# Nanobody variants against a Solibacillus nucleotide modification associated domain

The nanobody covers a mostly helical surface of a nucleotide modification associated domain-containing protein from Solibacillus. This surface mixes basic and acidic side chains with exposed aromatic and aliphatic ones, and includes a short loop between helices.

Target sequence: MQINPMRIQEQTDDLAQLLAKKNADYGNSFEEQFNEYGLTCVLIRLDDKLRRLKNLNKNEAQVNESIADTLQDIAGYAILASILTENENR

Starting nanobody: QVQLQESGGGLVQAGGSLRLSCAASAALSDDSMMGWYRQAPGKERAAAAAATSGGRTVAADSVKGRFTISRDNAKNTVYLQMNSLKPEDTAVYYCAAEDGTGFEVKYWGQGTQVTVSS

Structure prediction before any mutation:
Amino acid sequence: MQINPMRIQEQTDDLAQLLAKKNADYGNSFEEQFNEYGLTCVLIRLDDKLRRLKNLNKNEAQVNESIADTLQDIAGYAILASILTENENR
Amino acid sequence: QVQLQESGGGLVQAGGSLRLSCAASAALSDDSMMGWYRQAPGKERAAAAAATSGGRTVAADSVKGRFTISRDNAKNTVYLQMNSLKPEDTAVYYCAAEDGTGFEVKYWGQGTQVTVSS
Repeated sequence: MQINPMRIQEQTDDLAQLLAKKNADYGNSFEEQFNEYGLTCVLIRLDDKLRRLKNLNKNEAQVNESIADTLQDIAGYAILASILTENENR
Repeated sequence: QVQLQESGGGLVQAGGSLRLSCAASAALSDDSMMGWYRQAPGKERAAAAAATSGGRTVAADSVKGRFTISRDNAKNTVYLQMNSLKPEDTAVYYCAAEDGTGFEVKYWGQGTQVTVSS
């Protein structure tokens, strides 16, 4: 089975490294957006990614890597938003 | 490598209007975000307004109803229409854009000064 604990760990580690590198290289502009726009900044980004995913799904064949990248982006925004909303509730 | 070029800043009296433009040197991805940050004297940089390539927009509460962001994807350009300007809007305005992977702003303009006199 392709979905197993080792593959899940690999996928989440890859995403964590991407997010950590973006933060280290480019700073905290997403947090600055969240501070000024609230959750709406997340909603418009996820809406855009979902639009892209729907278009890729209709256009099939040559786009499987783009689907995987788009899904990773959605997960990434959810992780960043979770960090910011979790801290507000604690 | 993308370069962002702002224009349209200047001196204006309170209640006046300005229109900022920012052109990207190359096309951005179809899911990129472009926007404007501002930094007032002695303050930290803050997000002001942003637009997705899909046409969704967002603005800080302090500028809602006064600033309107729009985006022309064919020209790789974002605009900020600034109406009913107040002295507290005085700041350097920076154009900002993500790369194709998103999450954080990668490309920053050099900034354009907006000064609102009373």

All structures and binding effects here come from computation, and none has been measured. Residues are numbered sequentially along each chain, without an antibody numbering scheme. Each variant is made from the incumbent, the best design so far, and compared with it. Mutations are always in the binder.

## T101Y

T101Y, in CDR3, comes out behind in the prediction. The original threonine hydrogen-bonds to target Lys22, whereas tyrosine only grazes Lys22 and Asp73. The ring seems to offer little in return for that bond, and binder Glu98 also loses its hydrogen bond to target Tyr77.

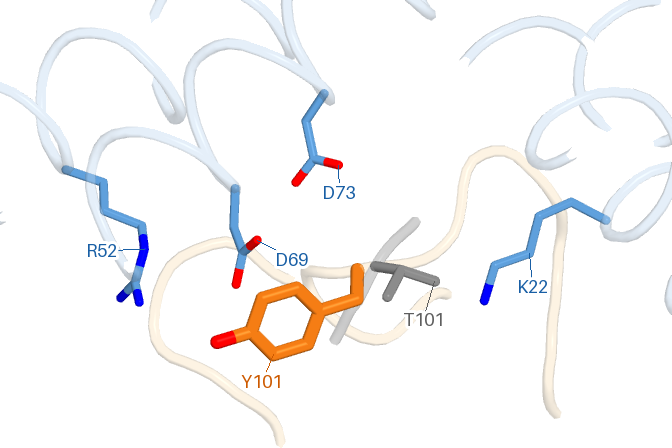
T101Y near target Lys22 and Asp73, with the old side chain gray, the new one orange and target residues blue. Throughout, dashed lines are the polar contacts of just the one model drawn; a bond that most other predictions lack is treated as absent in the text.

## T101I

With T101I, predicted binding is reduced. Isoleucine rests against target Lys22 and bonds to it through the backbone, but has no hydroxyl, and binder Glu98 again loses target Tyr77. A nonpolar side chain may be a poor match for these charged surroundings.

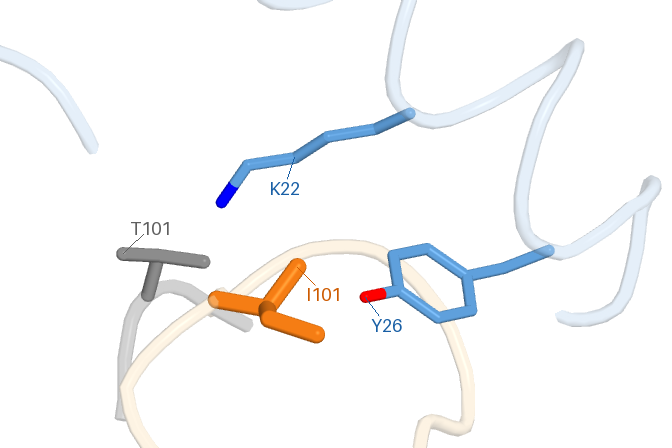
T101I beside target Lys22 and Tyr26.

## T101R

T101R improves predicted binding and becomes the incumbent. Arginine gives up threonine's bond to target Lys22, but forms salt bridges with Asp69 and Asp73 and hydrogen bonds to Gln72 and the Asp69 backbone. Its length and positive charge probably let it use an acidic patch beyond threonine's reach.

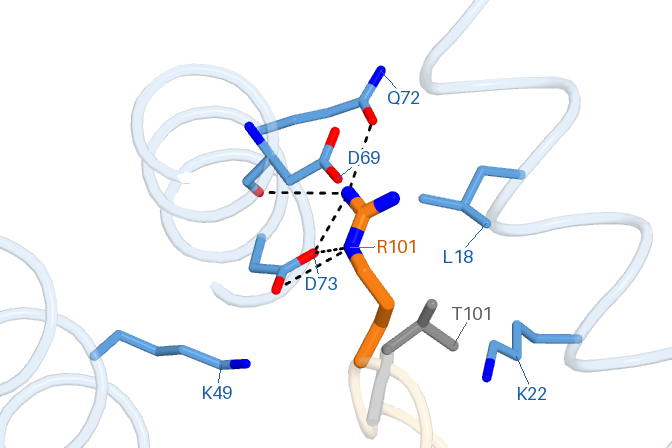
T101R with target Lys22, Asp69, Gln72 and Asp73.

## T52R

T52R, in CDR2, falls far behind in the prediction. Threonine sits against target Ile44 and Asp48. With arginine the nanobody adopts a different pose, in which the new side chain pairs with target Glu10 but lies near the like-charged Arg7. The original site may lack room for so long a residue.

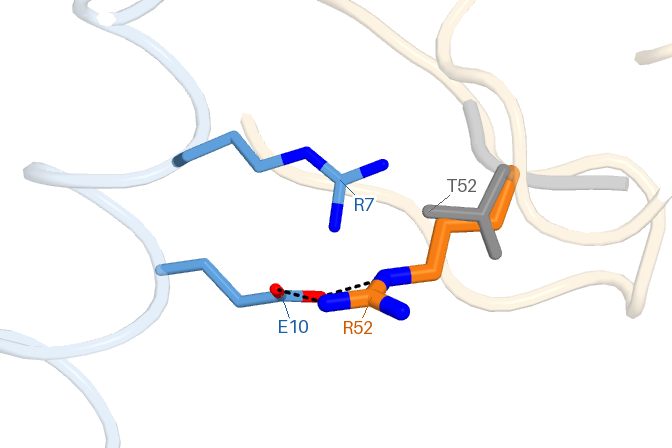
T52R near target Arg7 and Glu10, with the old binder laid onto the new pose.

## A59N

Predicted binding is essentially unchanged by A59N, in CDR2. Alanine and asparagine both merely brush target Tyr37, and the added amide finds no partner on the target. The incumbent keeps alanine.

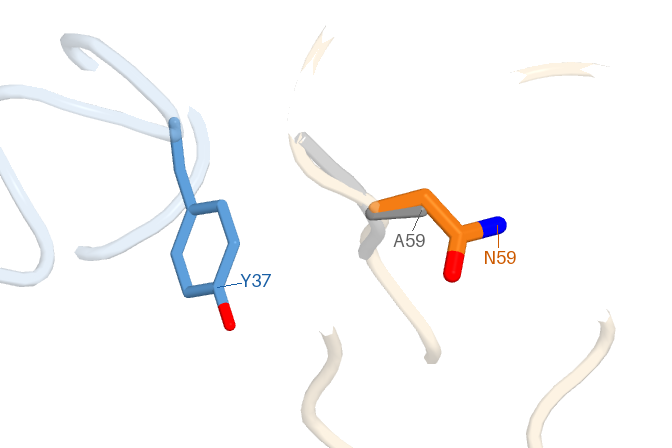
A59N beside target Tyr37.

## D31V

The CDR1 mutation D31V reduces predicted binding. Aspartate forms salt bridges with target Lys49 and Arg52, although it also lies near the like-charged Asp73. Valine still touches both basic residues but offers them neither charge nor a side-chain hydrogen bond, which likely explains the loss.

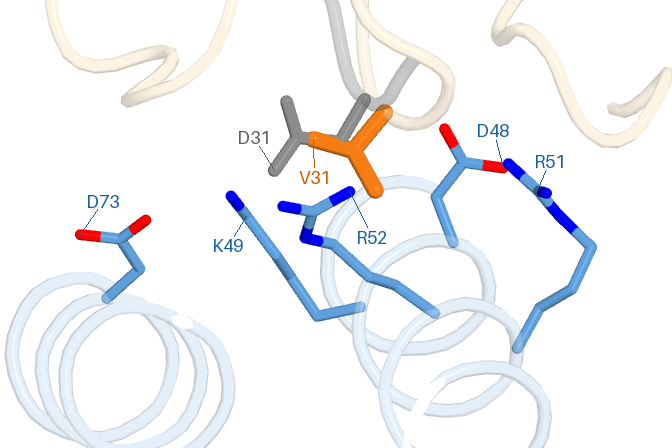
D31V with target Lys49, Arg52 and Asp73.

## D31N

D31N also comes out behind in the prediction. Asparagine is close to aspartate in shape but neutral: the salt bridges disappear, and only contact with target Lys49 remains. Its amide makes no replacement hydrogen bond, so polarity alone appears insufficient.

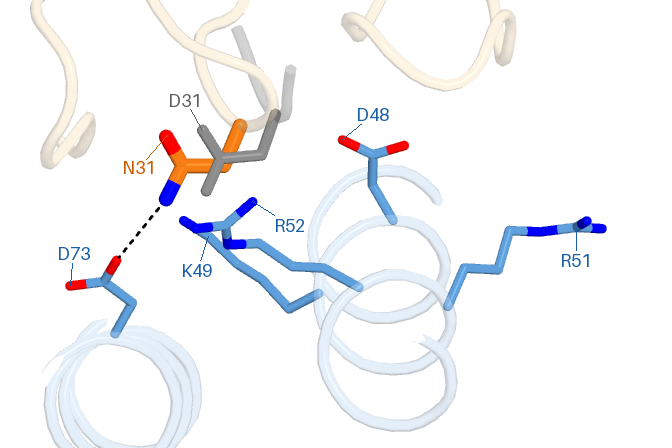
D31N with target Lys49, Arg52 and Asp73.

## E104F

E104F, in CDR3, comes out ahead in the prediction and joins Arg101 in the incumbent. Glutamate lies against target Lys22, Tyr26 and Asn28 and hydrogen-bonds to Ser29 and the Phe30 backbone. Phenylalanine gives up those bonds, keeps the other contacts, and adds packing with Asn23, Phe30 and Leu80. Burying a broad ring among these partly hydrophobic neighbours seems worth more than the polar bonds.

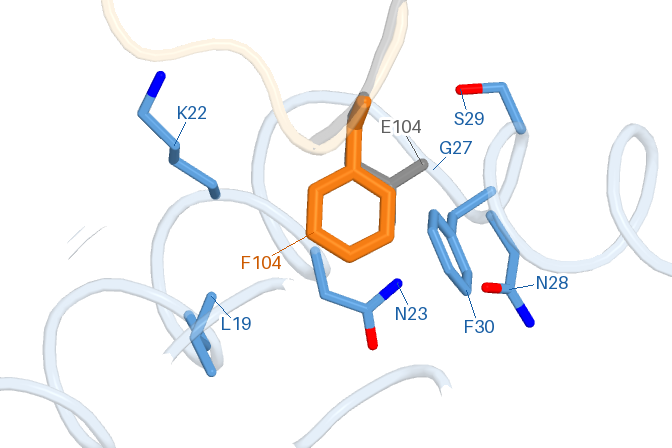
E104F among target Lys22, Asn23, Asn28, Ser29 and Phe30.

## F104P

F104P sharply reduces predicted binding. Of the ring's target neighbours, proline retains only Tyr26. It probably leaves the site largely empty, and its constrained backbone may also distort CDR3.

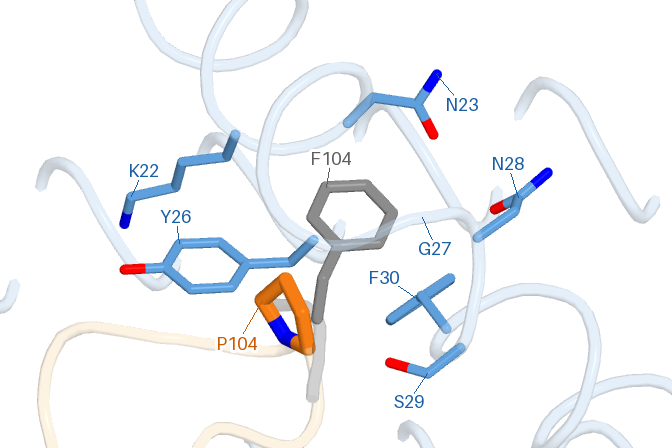
F104P with target Lys22, Asn23, Tyr26 and Phe30.

## A59V

A59V leaves the prediction about level. Valine, like alanine, hardly reaches target Tyr37, so its extra hydrophobic surface appears to go unused. The mutation is not kept.

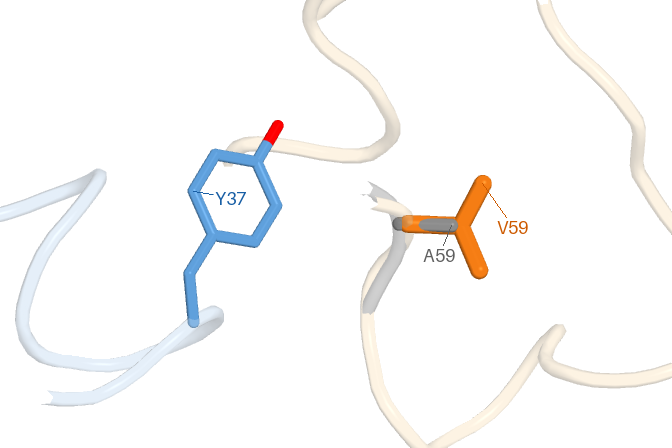
A59V beside target Tyr37.

## M33F

M33F, in CDR1, makes no clear difference to predicted binding. Methionine leans on target Arg45, and phenylalanine extends the contact to Gln33 and Cys41. Meanwhile binder Asp31 loses its backbone hydrogen bond to target Arg45, so gains and losses may cancel. Methionine stays.

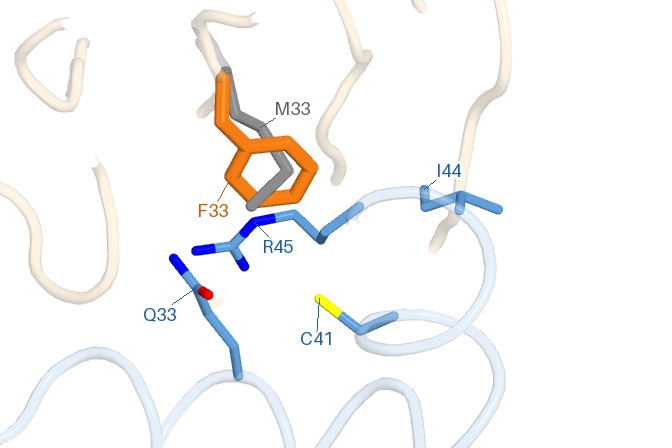
M33F with target Gln33, Cys41, Ile44 and Arg45.

## F104L

With F104L, the design drops far behind in the prediction. Leucine touches target Lys22, Tyr26 and Ser29 but loses phenylalanine's contacts with Asn23, Asn28, Phe30 and Leu80. Hydrophobicity alone is apparently not enough, and the ring's reach and flat shape seem to matter.

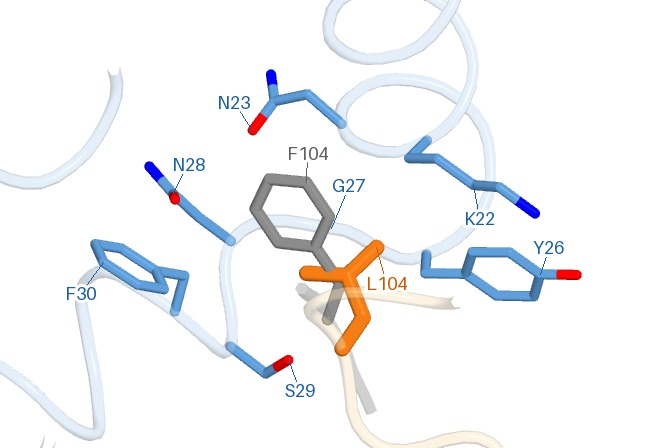
F104L with target Lys22, Asn23, Tyr26, Ser29 and Phe30.

## D31T

Predicted binding holds roughly steady with D31T. Threonine loses the salt bridges but stays against target Lys49 and Arg52, hydrogen-bonds to Lys49, and removes the like-charge pairing with Asp73. Neither valine nor asparagine makes that hydrogen bond, which suggests that a well-placed hydroxyl can stand in for the charge. Aspartate is retained.

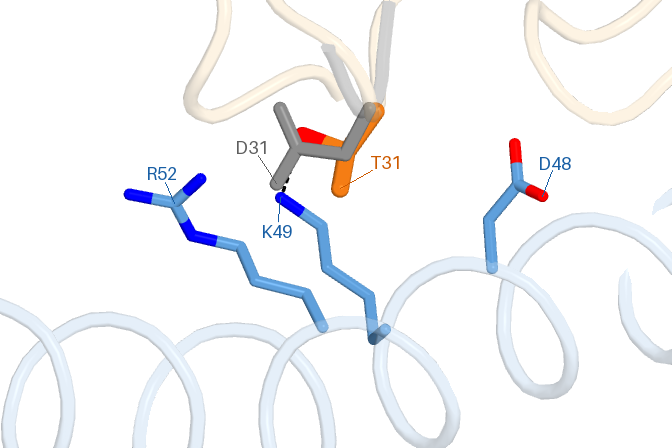
D31T with target Asp48, Lys49 and Arg52.

## R101K

R101K comes out behind in the prediction. Lysine preserves the salt bridge to target Asp73 and the bonds to Gln72 and the Asp69 backbone, but loses the Asp69 salt bridge and lies against Leu18 and Lys22. Arginine's broad guanidinium group seems better able to engage both aspartates at once.

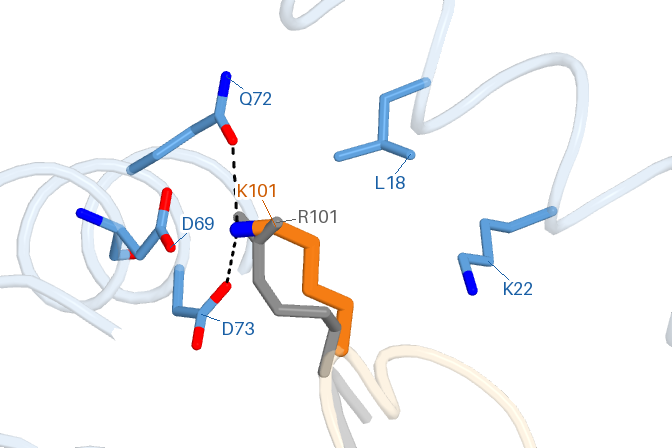
R101K with target Leu18, Lys22, Asp69, Gln72 and Asp73.

## R101A

Predicted binding is reduced by R101A. Alanine loses every link to target Asp69, Gln72 and Asp73, making only a backbone hydrogen bond to Lys22. This supports the inference that arginine contributes through its side chain's reach into the acidic patch.

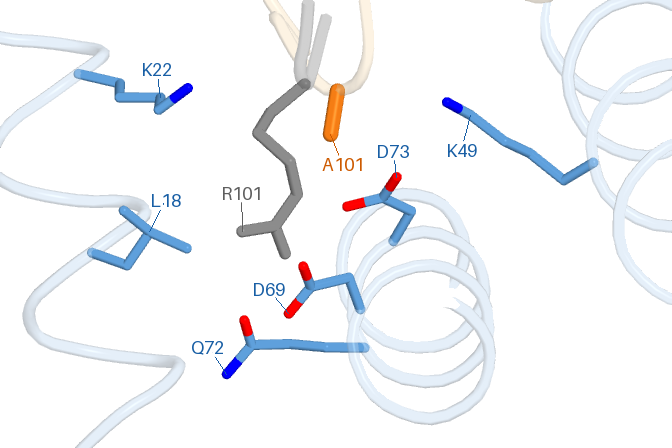
R101A with target Lys22, Asp69, Gln72 and Asp73.

## A59I

A59I leaves predicted binding about where it was, and is not adopted. Even isoleucine only skims target Tyr37. With polar and hydrophobic replacements equally neutral, this position appears peripheral to the interface.

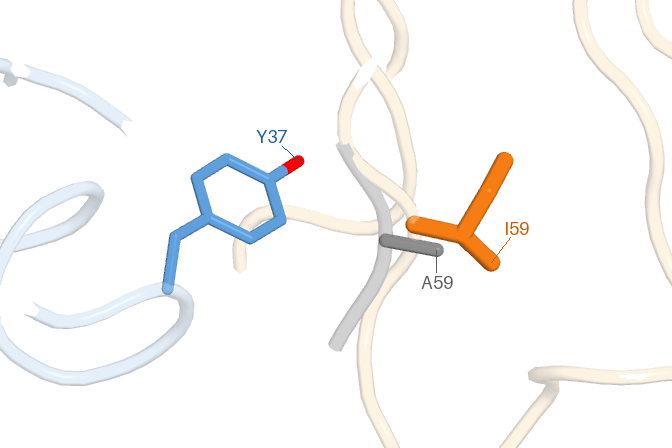
A59I beside target Tyr37.

## V105Y

V105Y, in CDR3, improves predicted binding and enters the incumbent. Tyrosine keeps valine's contact and backbone hydrogen bond with target Ser29, and also reaches Gln33, lying against it and hydrogen-bonding to it. The binder's framework Tyr37 shifts a hydrogen bond from target Gln33 to Glu32. A ring with a polar tip plausibly suits this polar stretch by supplying both surface and a bonding group.

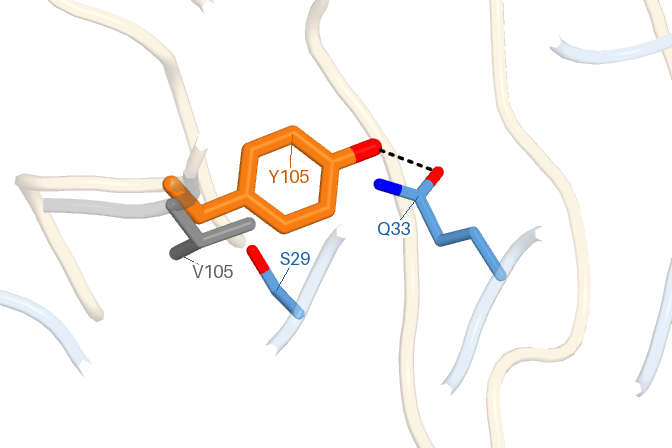
V105Y with target Ser29 and Gln33.

## E98Q

E98Q, in CDR3, causes a large drop in predicted binding. Glutamine preserves glutamate's hydrogen bond to target Tyr77 but cannot form its salt bridge with target Arg45. The two side chains are nearly the same size, so the missing charge is the likely cause, though binder Asp99 also loses its salt bridge to target Lys22.

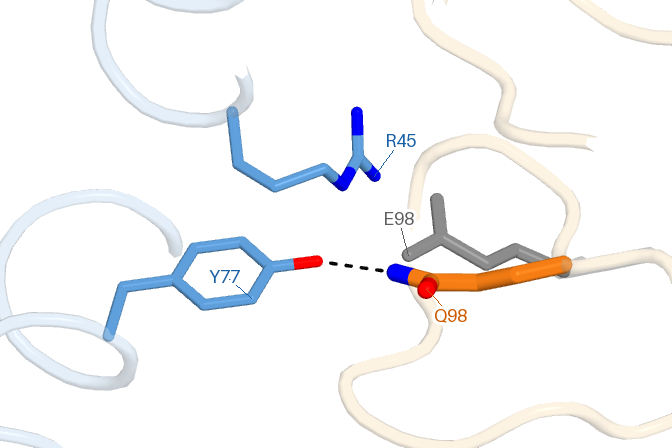
E98Q with target Arg45 and Tyr77.

## A50V

The prediction puts A50V, in CDR2, far behind. Alanine lightly touches target Gln33 and Tyr37, while valine presses more fully against that tyrosine. Elsewhere, binder Met33 loses target Ile44 and binder Asp99 loses its salt bridge to target Lys22. The local contacts do not explain so large a drop, although the branched side chain may disturb how the nanobody sits.

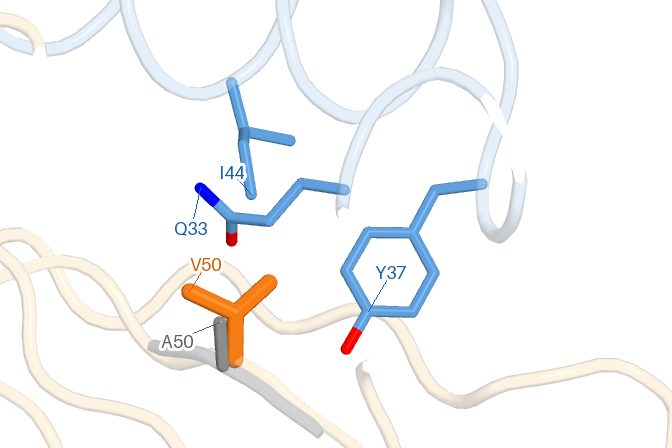
A50V with target Gln33, Tyr37 and Ile44.

## The resulting design

The best design is T101R + E104F + V105Y, with all its mutations in CDR3. It comes out far ahead of the starting nanobody in the prediction, and its modelled interface is a confident one.

Final nanobody: QVQLQESGGGLVQAGGSLRLSCAASAALSDDSMMGWYRQAPGKERAAAAAATSGGRTVAADSVKGRFTISRDNAKNTVYLQMNSLKPEDTAVYYCAAEDGRGFFYKYWGQGTQVTVSS

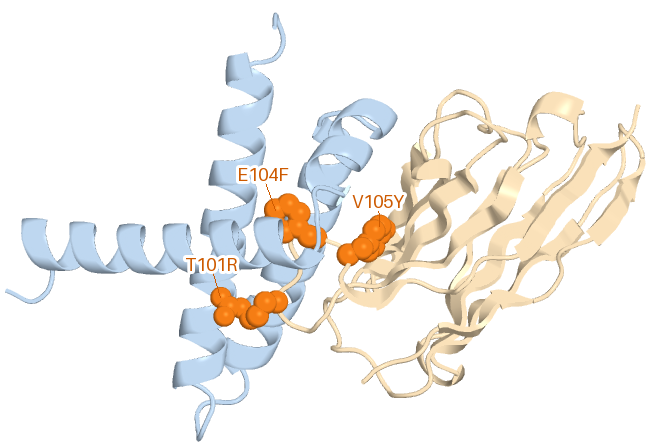
The whole final complex, with the target pale blue, the binder pale orange and the side chains that differ from the start as orange spheres.

## What this target wants from a binder

The predictions favor a CDR3 that combines matched charges with aromatic packing. They prefer arginine at binder position 101, facing target Asp69 and Asp73, and glutamate at 98, facing target Arg45. Position 104 does best with phenylalanine reaching target Phe30 and Leu80, and 105 with tyrosine reaching target Gln33. Binder Phe103, never varied, also lies extensively against the target around Leu19, Tyr77 and Leu80.

Outside CDR3, the predictions favor aspartate or threonine at binder position 31, bonding to target Lys49. Small residues appear to suit 50 and 52, though only one replacement is tested at each. Position 33 accepts methionine or phenylalanine, and 59 is indifferent to the changes tried.

The predictions argue against neutralizing Glu98, replacing Arg101 even with lysine, putting leucine or proline at 104, using valine or asparagine at 31, and introducing valine at 50 or arginine at 52.